# Designing a minibinder for ribosome-binding factor A

The target is ribosome-binding factor A from Negativicutes: MSKLRAEKLQALIKQELSNMLLREVKDPRVKFVTITGVEVTNELSYAKIYVSLYGSEKQQEEAWKGLQSCLGYFRTEIAKRIKLRMAPHLSFHKDTSMEYSAHIESILKEIKEKEDHHE

The starting binder is: SRRRRRRRLVRRMRELAEKYSPGDRALIEKLLSRLEGARSPEVVEFIMKSIKESRGEPPFMMDLAAAIDEEQ

The predicted pose of the binder on its target:
């Protein structure tokens, strides 16, 4: 029951934040940001927002600072749009898994080749 | 047994994975699923060697390598 509510809330937060990032955020530093996941914890009181940042290292640093400055705005809008009496506290977390995806997939491919050879 | 030790190791690695992003955890789970399901000792050794030789790249590999050393 509570796990299902948390999963539903995570999907709604992800959808609404993604829409805001695409269409509504006015801070010019907040560009080339994709939300890759949302985790709601502590009985729906906290939401970890995972993001992938693109562009040069300088652009990513500026986007990160812009995201931090918008936290209050995002929390207020989430409460309105999802009609929550009390919105979870939001925090952004970097998702760098794409940097390493090719390396890990190479290992997995070699594992598969070894399994095919031995099986 | 070696199979029981491997299950314990995989369980520990899944616990360590909880602190990483969903994207990182997905990569970790792909590796762990292969480790858990491997039938050949040679495949098990290759997976463990790959983790230890990653030299902490990606960073979660350092935690996984430490778990291997702890179990051994």
């Amino acid at each position: 029951m509570s796990k299902l509510r948390a999963e539903k809330l995570q999907a709604l937060i992800k959808q609404e934040l993604s829409n805001m990032l695409l269409r509504e955020v006015k801070d010019p530093r907040v560009k080339f940001v994709t939300i890759t996941g949302v985790e709601v914890t502590n009985e729906l009181s906290y939401a970890k927002i995972y993001v992938s940042l693109y562009g040069s290292e300088k652009q990513q640093e500026e986007a990160w600072k812009g995201l931090q400055s918008c936290l209050g705005y995002f929390r207020t809008e989430i409460a309105k749009r999802i009609k929550l009496r009390m919105a979870p506290h939001l925090s952004f977390h970097k998702d760098t898994s794409m940097e390493y995806s090719a390396h890990i997939e190479s290992i997995l491919k070699e594992i598969k080749e070894k399994e095919d050879h031995h099986e | 047994s070696r199979r029981r030790r491997r299950r314990r190791l995989v369980r520990r690695m899944r616990e360590l994975a909880e602190k990483y992003s969903p994207g990182d955890r997905a990569l970790i789970e792909k590796l762990l699923s292969r480790l858990e399901g491997a039938r050949s000792p040679e495949v098990v050794e290759f997976i463990m060697k790959s983790i230890k030789e990653s030299r902490g790249e990606p960073p979660f590999m350092m935690d996984l390598a430490a778990a291997i050393d702890e179990e051994q």

The structures and binding effects described here may be plausible, but all are computed and none is measured.

## Along the target's C-terminal helix

Binder E42 rests against target H118 and hydrogen-bonds to it. Does predicted binding drop with E42D?

No, it holds steady. The shorter aspartate makes no lasting contact with the target, suggesting that this bond adds little. The starting design remains the baseline.

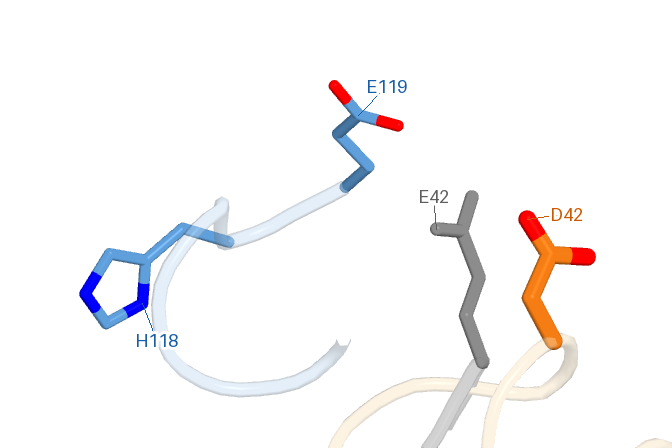
E42D near target H118 and E119, with the old side chain gray, the new one orange and target residues blue. The close-ups each come from a single predicted structure, whose polar contacts are dashed; the text counts only contacts that most of the models share.

Binder R34 touches target I111 and hydrogen-bonds to the L108 backbone, while binder P58 lies against Y100 and I104. Is R34K + P58A expected to raise or lower affinity?

It is expected to raise it, and the pair becomes the baseline. K34 keeps I111 and forms a salt bridge with E115, A58 touches only Y100, and binder R39 and S40 reach target E119. The new charge pair may help, but neither replacement is tested alone.

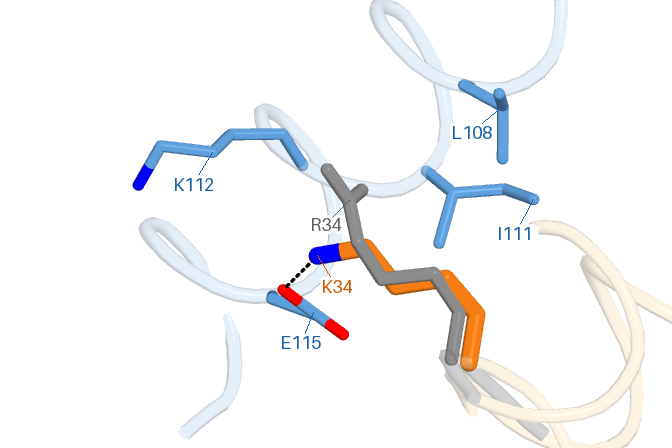
R34K with target L108, I111, K112 and E115.

Binder E57 leans on target H103. Is E57K likely to hurt the interaction?

No, it probably stays the same, and the baseline stands. Lysine touches H103 too, so the sign of the charge seems to matter little here.

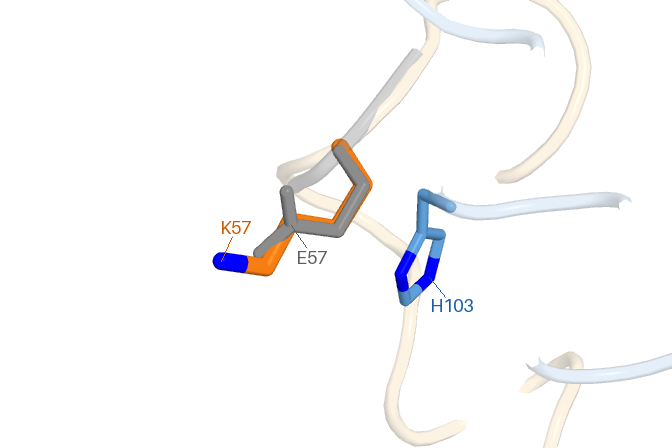
E57K beside target H103.

## The hydrophobic face and its border

Binder V43 contacts target K114, E115 and E119, and binder F60 sits on I104. Does modelled binding fall with V43A + F60E?

Yes, sharply: no reliable complex is predicted, and the pair is discarded. Alanine offers less packing surface and glutamate brings charge to a nonpolar patch, so either could be responsible.

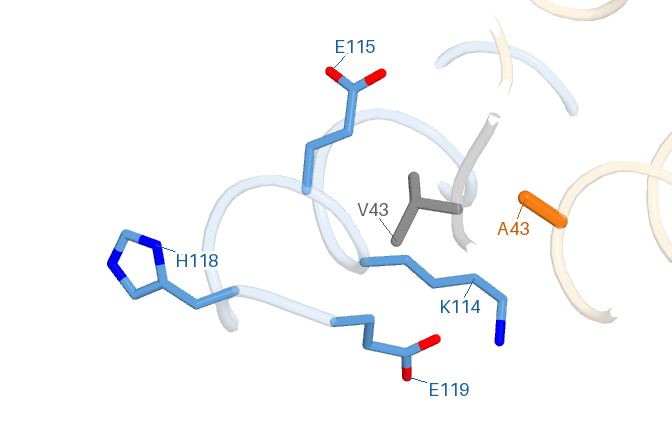
V43A with target K114, E115, H118 and E119.

Binder K30 forms a salt bridge with target E105 and touches L108. Should K30E enhance or reduce predicted affinity?

It should reduce it, so K30 stays. Glutamate still touches L108 but sits close to E105, probably turning an attraction into a repulsion.

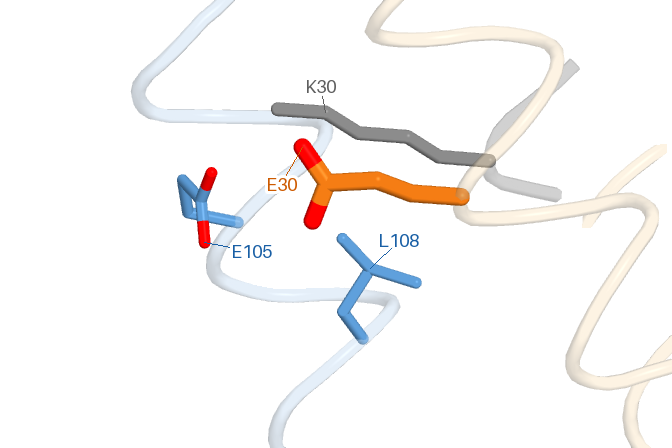
K30E with target E105 and L108.

Binder M61 rests on target I104. Is M61E likely to harm binding?

Yes, the predicted harm is severe, with no trustworthy placement of the binder, and methionine is kept. A carboxylate pressed against isoleucine would give up water without gaining a polar partner.

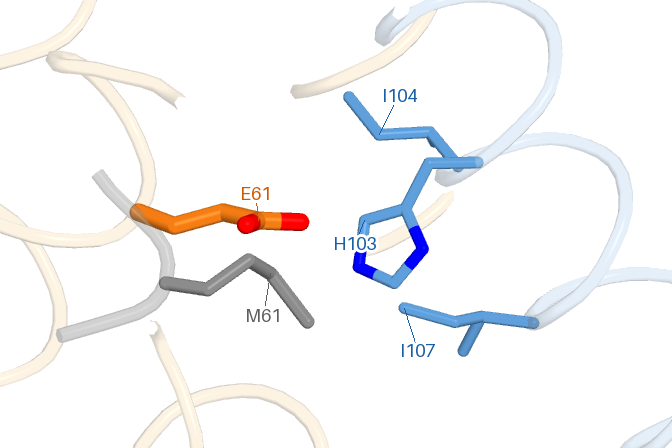
M61E with target H103, I104 and I107.

Binder S50 only grazes target I107. Does computed binding weaken with S50L?

No, it is about level, and the baseline is unchanged. Leucine reaches I107 and E110 and other contacts appear, but binder M61 loses I104. The gains and the loss may cancel.

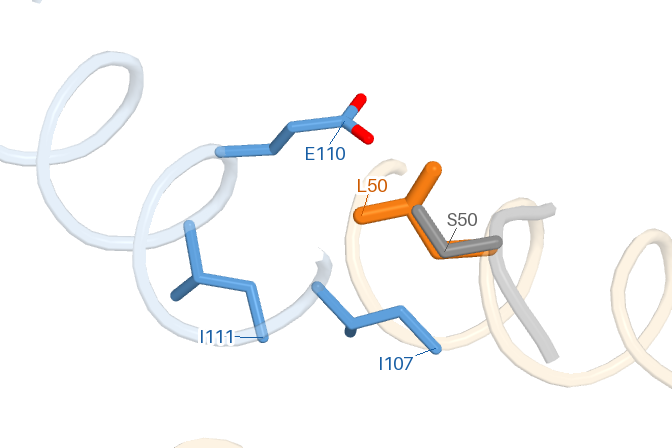
S50L with target I107, E110 and I111.

## Around target E39, D95 and Y100

Binder D24 touches target S97 and lies near D95, another acid. Is D24A expected to strengthen or weaken binding?

It is expected to strengthen it, and A24 joins the baseline. Its backbone hydrogen-bonds to S97. Binder L27 and F60 gain target Y100 and binder L31 moves from L108 to I107, though binder R39 loses E119. Relief of the repulsion with D95 is the likely benefit.

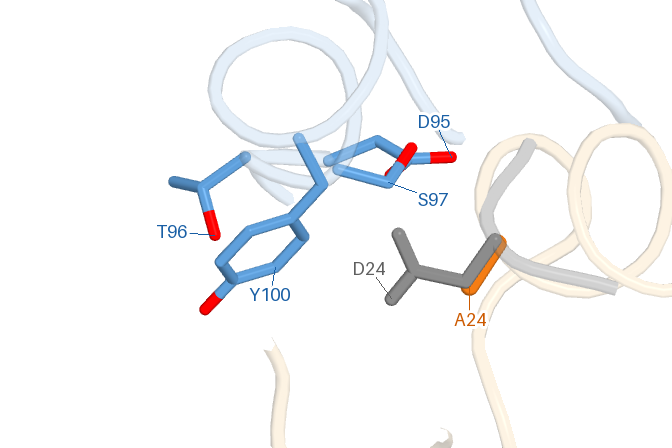
D24A with target D95, T96, S97 and Y100.

Binder P59, at the start of helix 4, lies against target Y100. Would P59L be likely to hurt the interaction?

Yes, it likely hurts a great deal. The model finds no convincing bound arrangement, and proline stays. Leucine is also nonpolar, so what counts may be proline's compact ring or its rigid backbone.

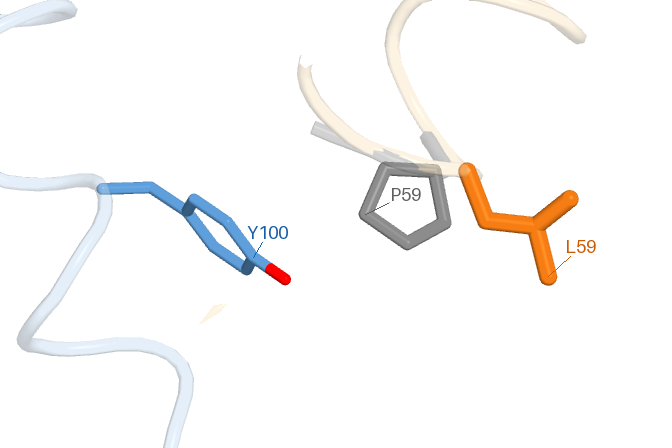
P59L overlaid on the baseline's pose, beside target Y100.

Binder R25 makes a salt bridge with target E39. Does predicted binding drop with R25W?

Yes, steeply, leaving no dependable complex, so this round changes nothing. Tryptophan cannot supply the positive charge, and its bulk may also fit poorly against the target's strand.

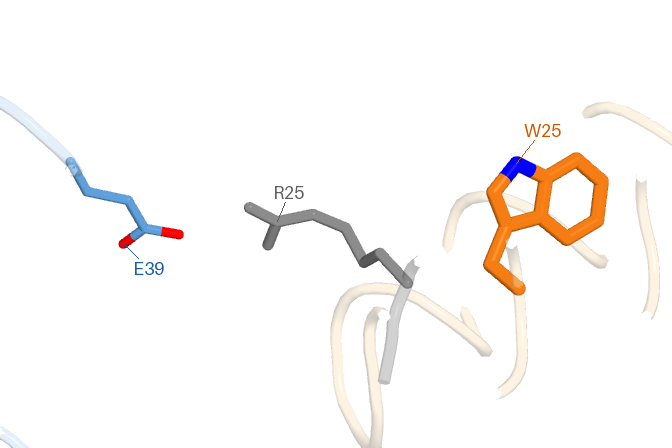
R25W overlaid on the baseline's pose, beside target E39.

Binder G23 hydrogen-bonds through its backbone to target D95. Is G23Y expected to enhance or reduce affinity?

It is expected to enhance it, and Y23 enters the baseline. The bond to D95 goes, but tyrosine lies against target T36, S97, M98 and S101, and binder S21 gains packing on D95. The ring probably covers surface that glycine leaves empty.

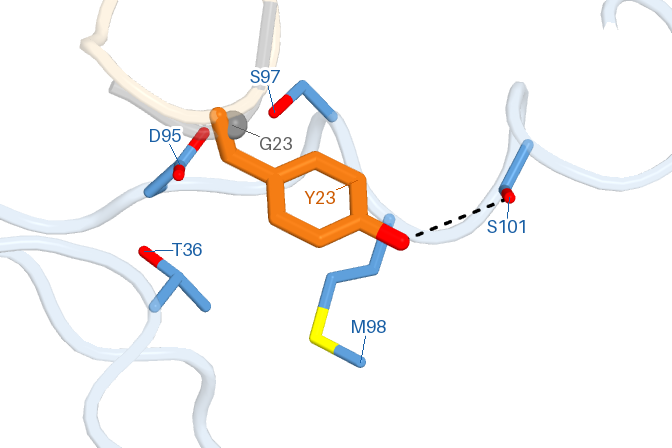
G23Y with target T36, D95, S97, M98 and S101.

## Binder helix 3 and the loop before helix 2

Binder F46 spans target E110, I111 and K114, and binder I47 also touches I111. Is F46L + I47R likely to damage binding?

Yes, the predicted damage is large. No credible complex emerges, and the pair is dropped. Arginine puts a charge next to nonpolar I111 while leucine shrinks the neighboring contact, and this round alone cannot separate the two.

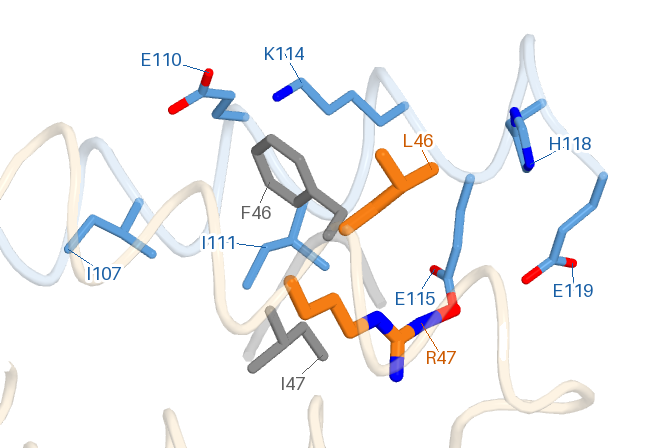
F46L + I47R with target I107, E110, I111, K114, E115, H118 and E119.

Binder S21 sits against target Y50 and D95 and hydrogen-bonds to D95 and S97. Does modelled binding decline with S21Q?

Yes, by a wide margin, so serine remains. Glutamine still touches D95 but bonds to the backbone of target K94 and T96, and binder A24 loses its bond to S97. The longer side chain seems to disrupt a close-fitting network.

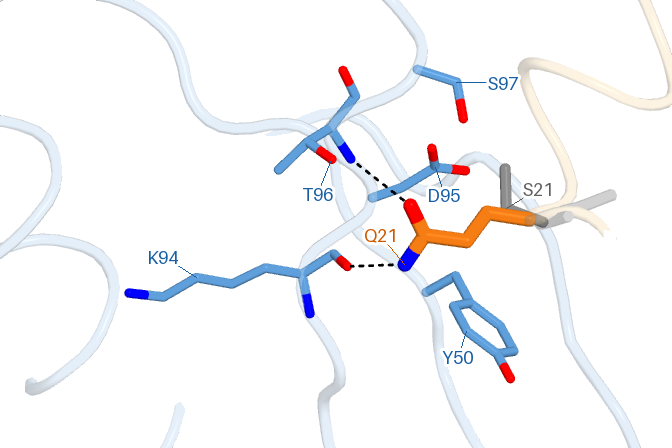
S21Q with target Y50, K94, D95, T96 and S97.

Binder S54 touches and hydrogen-bonds to target H103. Should S54E raise or lower predicted affinity?

It should lower it, and the baseline keeps S54. Glutamate preserves both contacts, while binder E57 trades H103 for a backbone bond to Y100. These shifts do not clearly explain the loss.

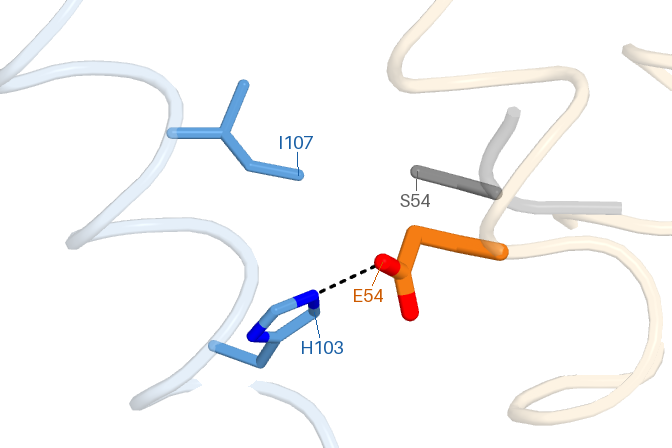
S54E with target H103 and I107.

Binder F46 still covers target E110, I111 and K114, and binder E57 touches H103. Is F46L + E57R likely to hurt the interaction?

No, it probably stays the same, and neither replacement is carried forward. Both new residues keep the old partners. Since leucine is tolerated here, I47R is the likelier cause of the earlier loss with F46L + I47R.

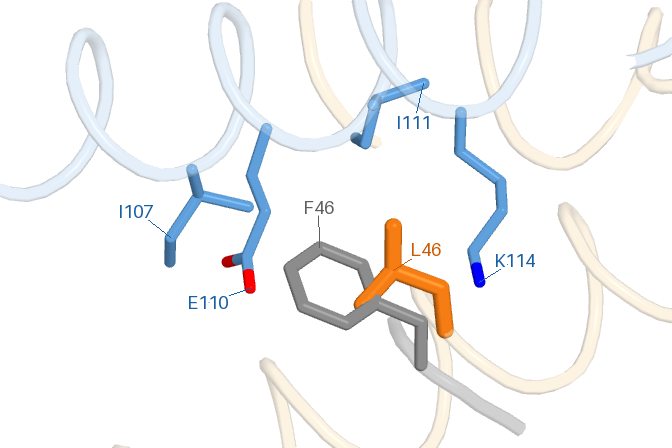
F46L with target I107, E110, I111 and K114.

## The turn into binder helix 2

Binder P22 nestles against target G37 and Y50. Does computed binding drop with P22L?

Yes, it drops heavily, with no well-defined complex, and P22 is retained. Proline may both set the start of the helix and fit the target's sheet more closely than leucine can.

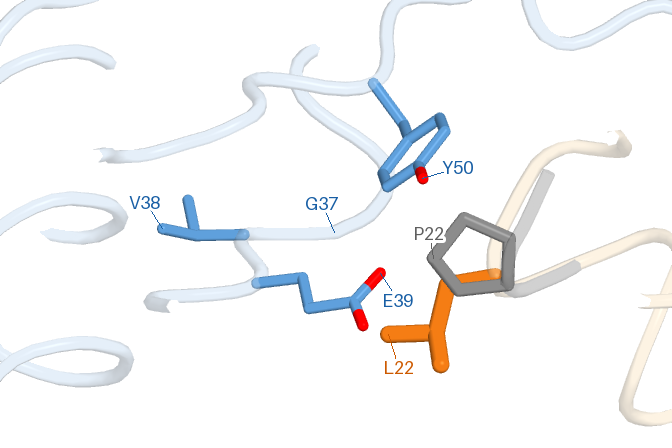
P22L with target G37, V38, E39 and Y50.

Binder S21 contacts target Y50 and bonds to D95 and S97. Is S21F expected to enhance or reduce affinity?

A large reduction is expected. The binder cannot be placed reliably, so the baseline stands. Phenylalanine has no hydroxyl for those bonds, and together with S21Q this suggests a site that needs a small polar residue.

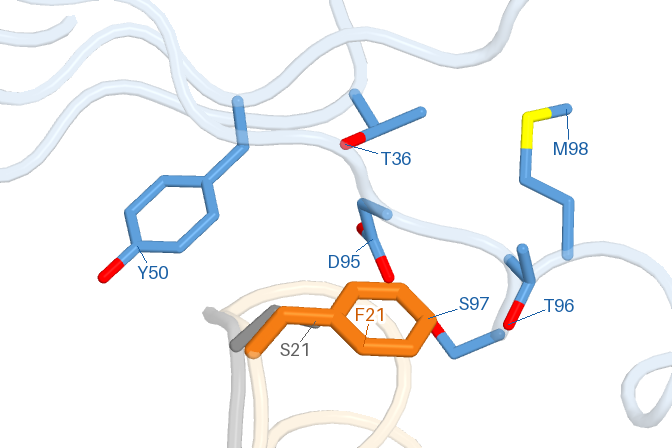
S21F overlaid on the baseline's pose, with target T36, Y50, D95, T96, S97 and M98.

The backbone of binder A24 hydrogen-bonds to target S97. Is A24P likely to hurt binding?

Yes, it likely hurts badly. No convincing complex forms in the model, and alanine stays. Proline lacks an amide hydrogen and restricts the backbone, either of which could break that bond.

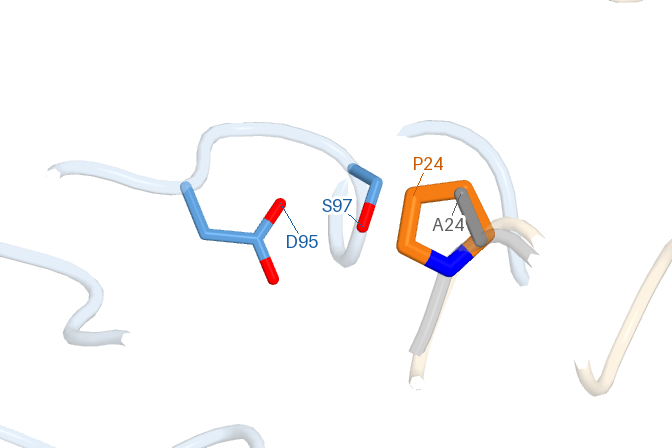
A24P overlaid on the baseline's pose, with target D95 and S97.

## What this target wants

The best design carries G23Y + D24A + R34K + P58A. It has a confidently modelled interface and is predicted to bind far better than the starting design.

Its sequence is: SRRRRRRRLVRRMRELAEKYSPYARALIEKLLSKLEGARSPEVVEFIMKSIKESRGEAPFMMDLAAAIDEEQ

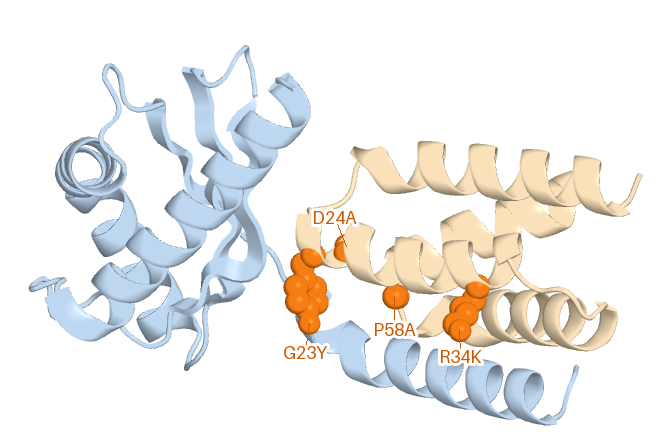
The final complex, with the target pale blue, the binder pale orange and side chains that differ from the start as orange spheres.

Near the target's sheet and D95 loop, the predictions favor a precise fit: a small hydrogen-bonding serine at binder position 21, proline at 22, tyrosine at 23 and uncharged alanine at 24.

Along the target's helix, they favor nonpolar cover for Y100, I104, I107 and I111, supplied by binder L27, L31, F46, I47, P59, F60 and M61, with V43 against K114 and E115. Positive binder residues at 25, 30 and 34 pair with target E39, E105 and E115, and serine is preferred to glutamate at 54. Binder positions 42, 46, 50 and 57 appear to have some latitude.

The predictions argue against acids facing target D95 or E105, charges on the hydrophobic face, larger residues at binder position 21, tryptophan at 25, proline at 24, and leucine in place of the prolines at 22 and 59.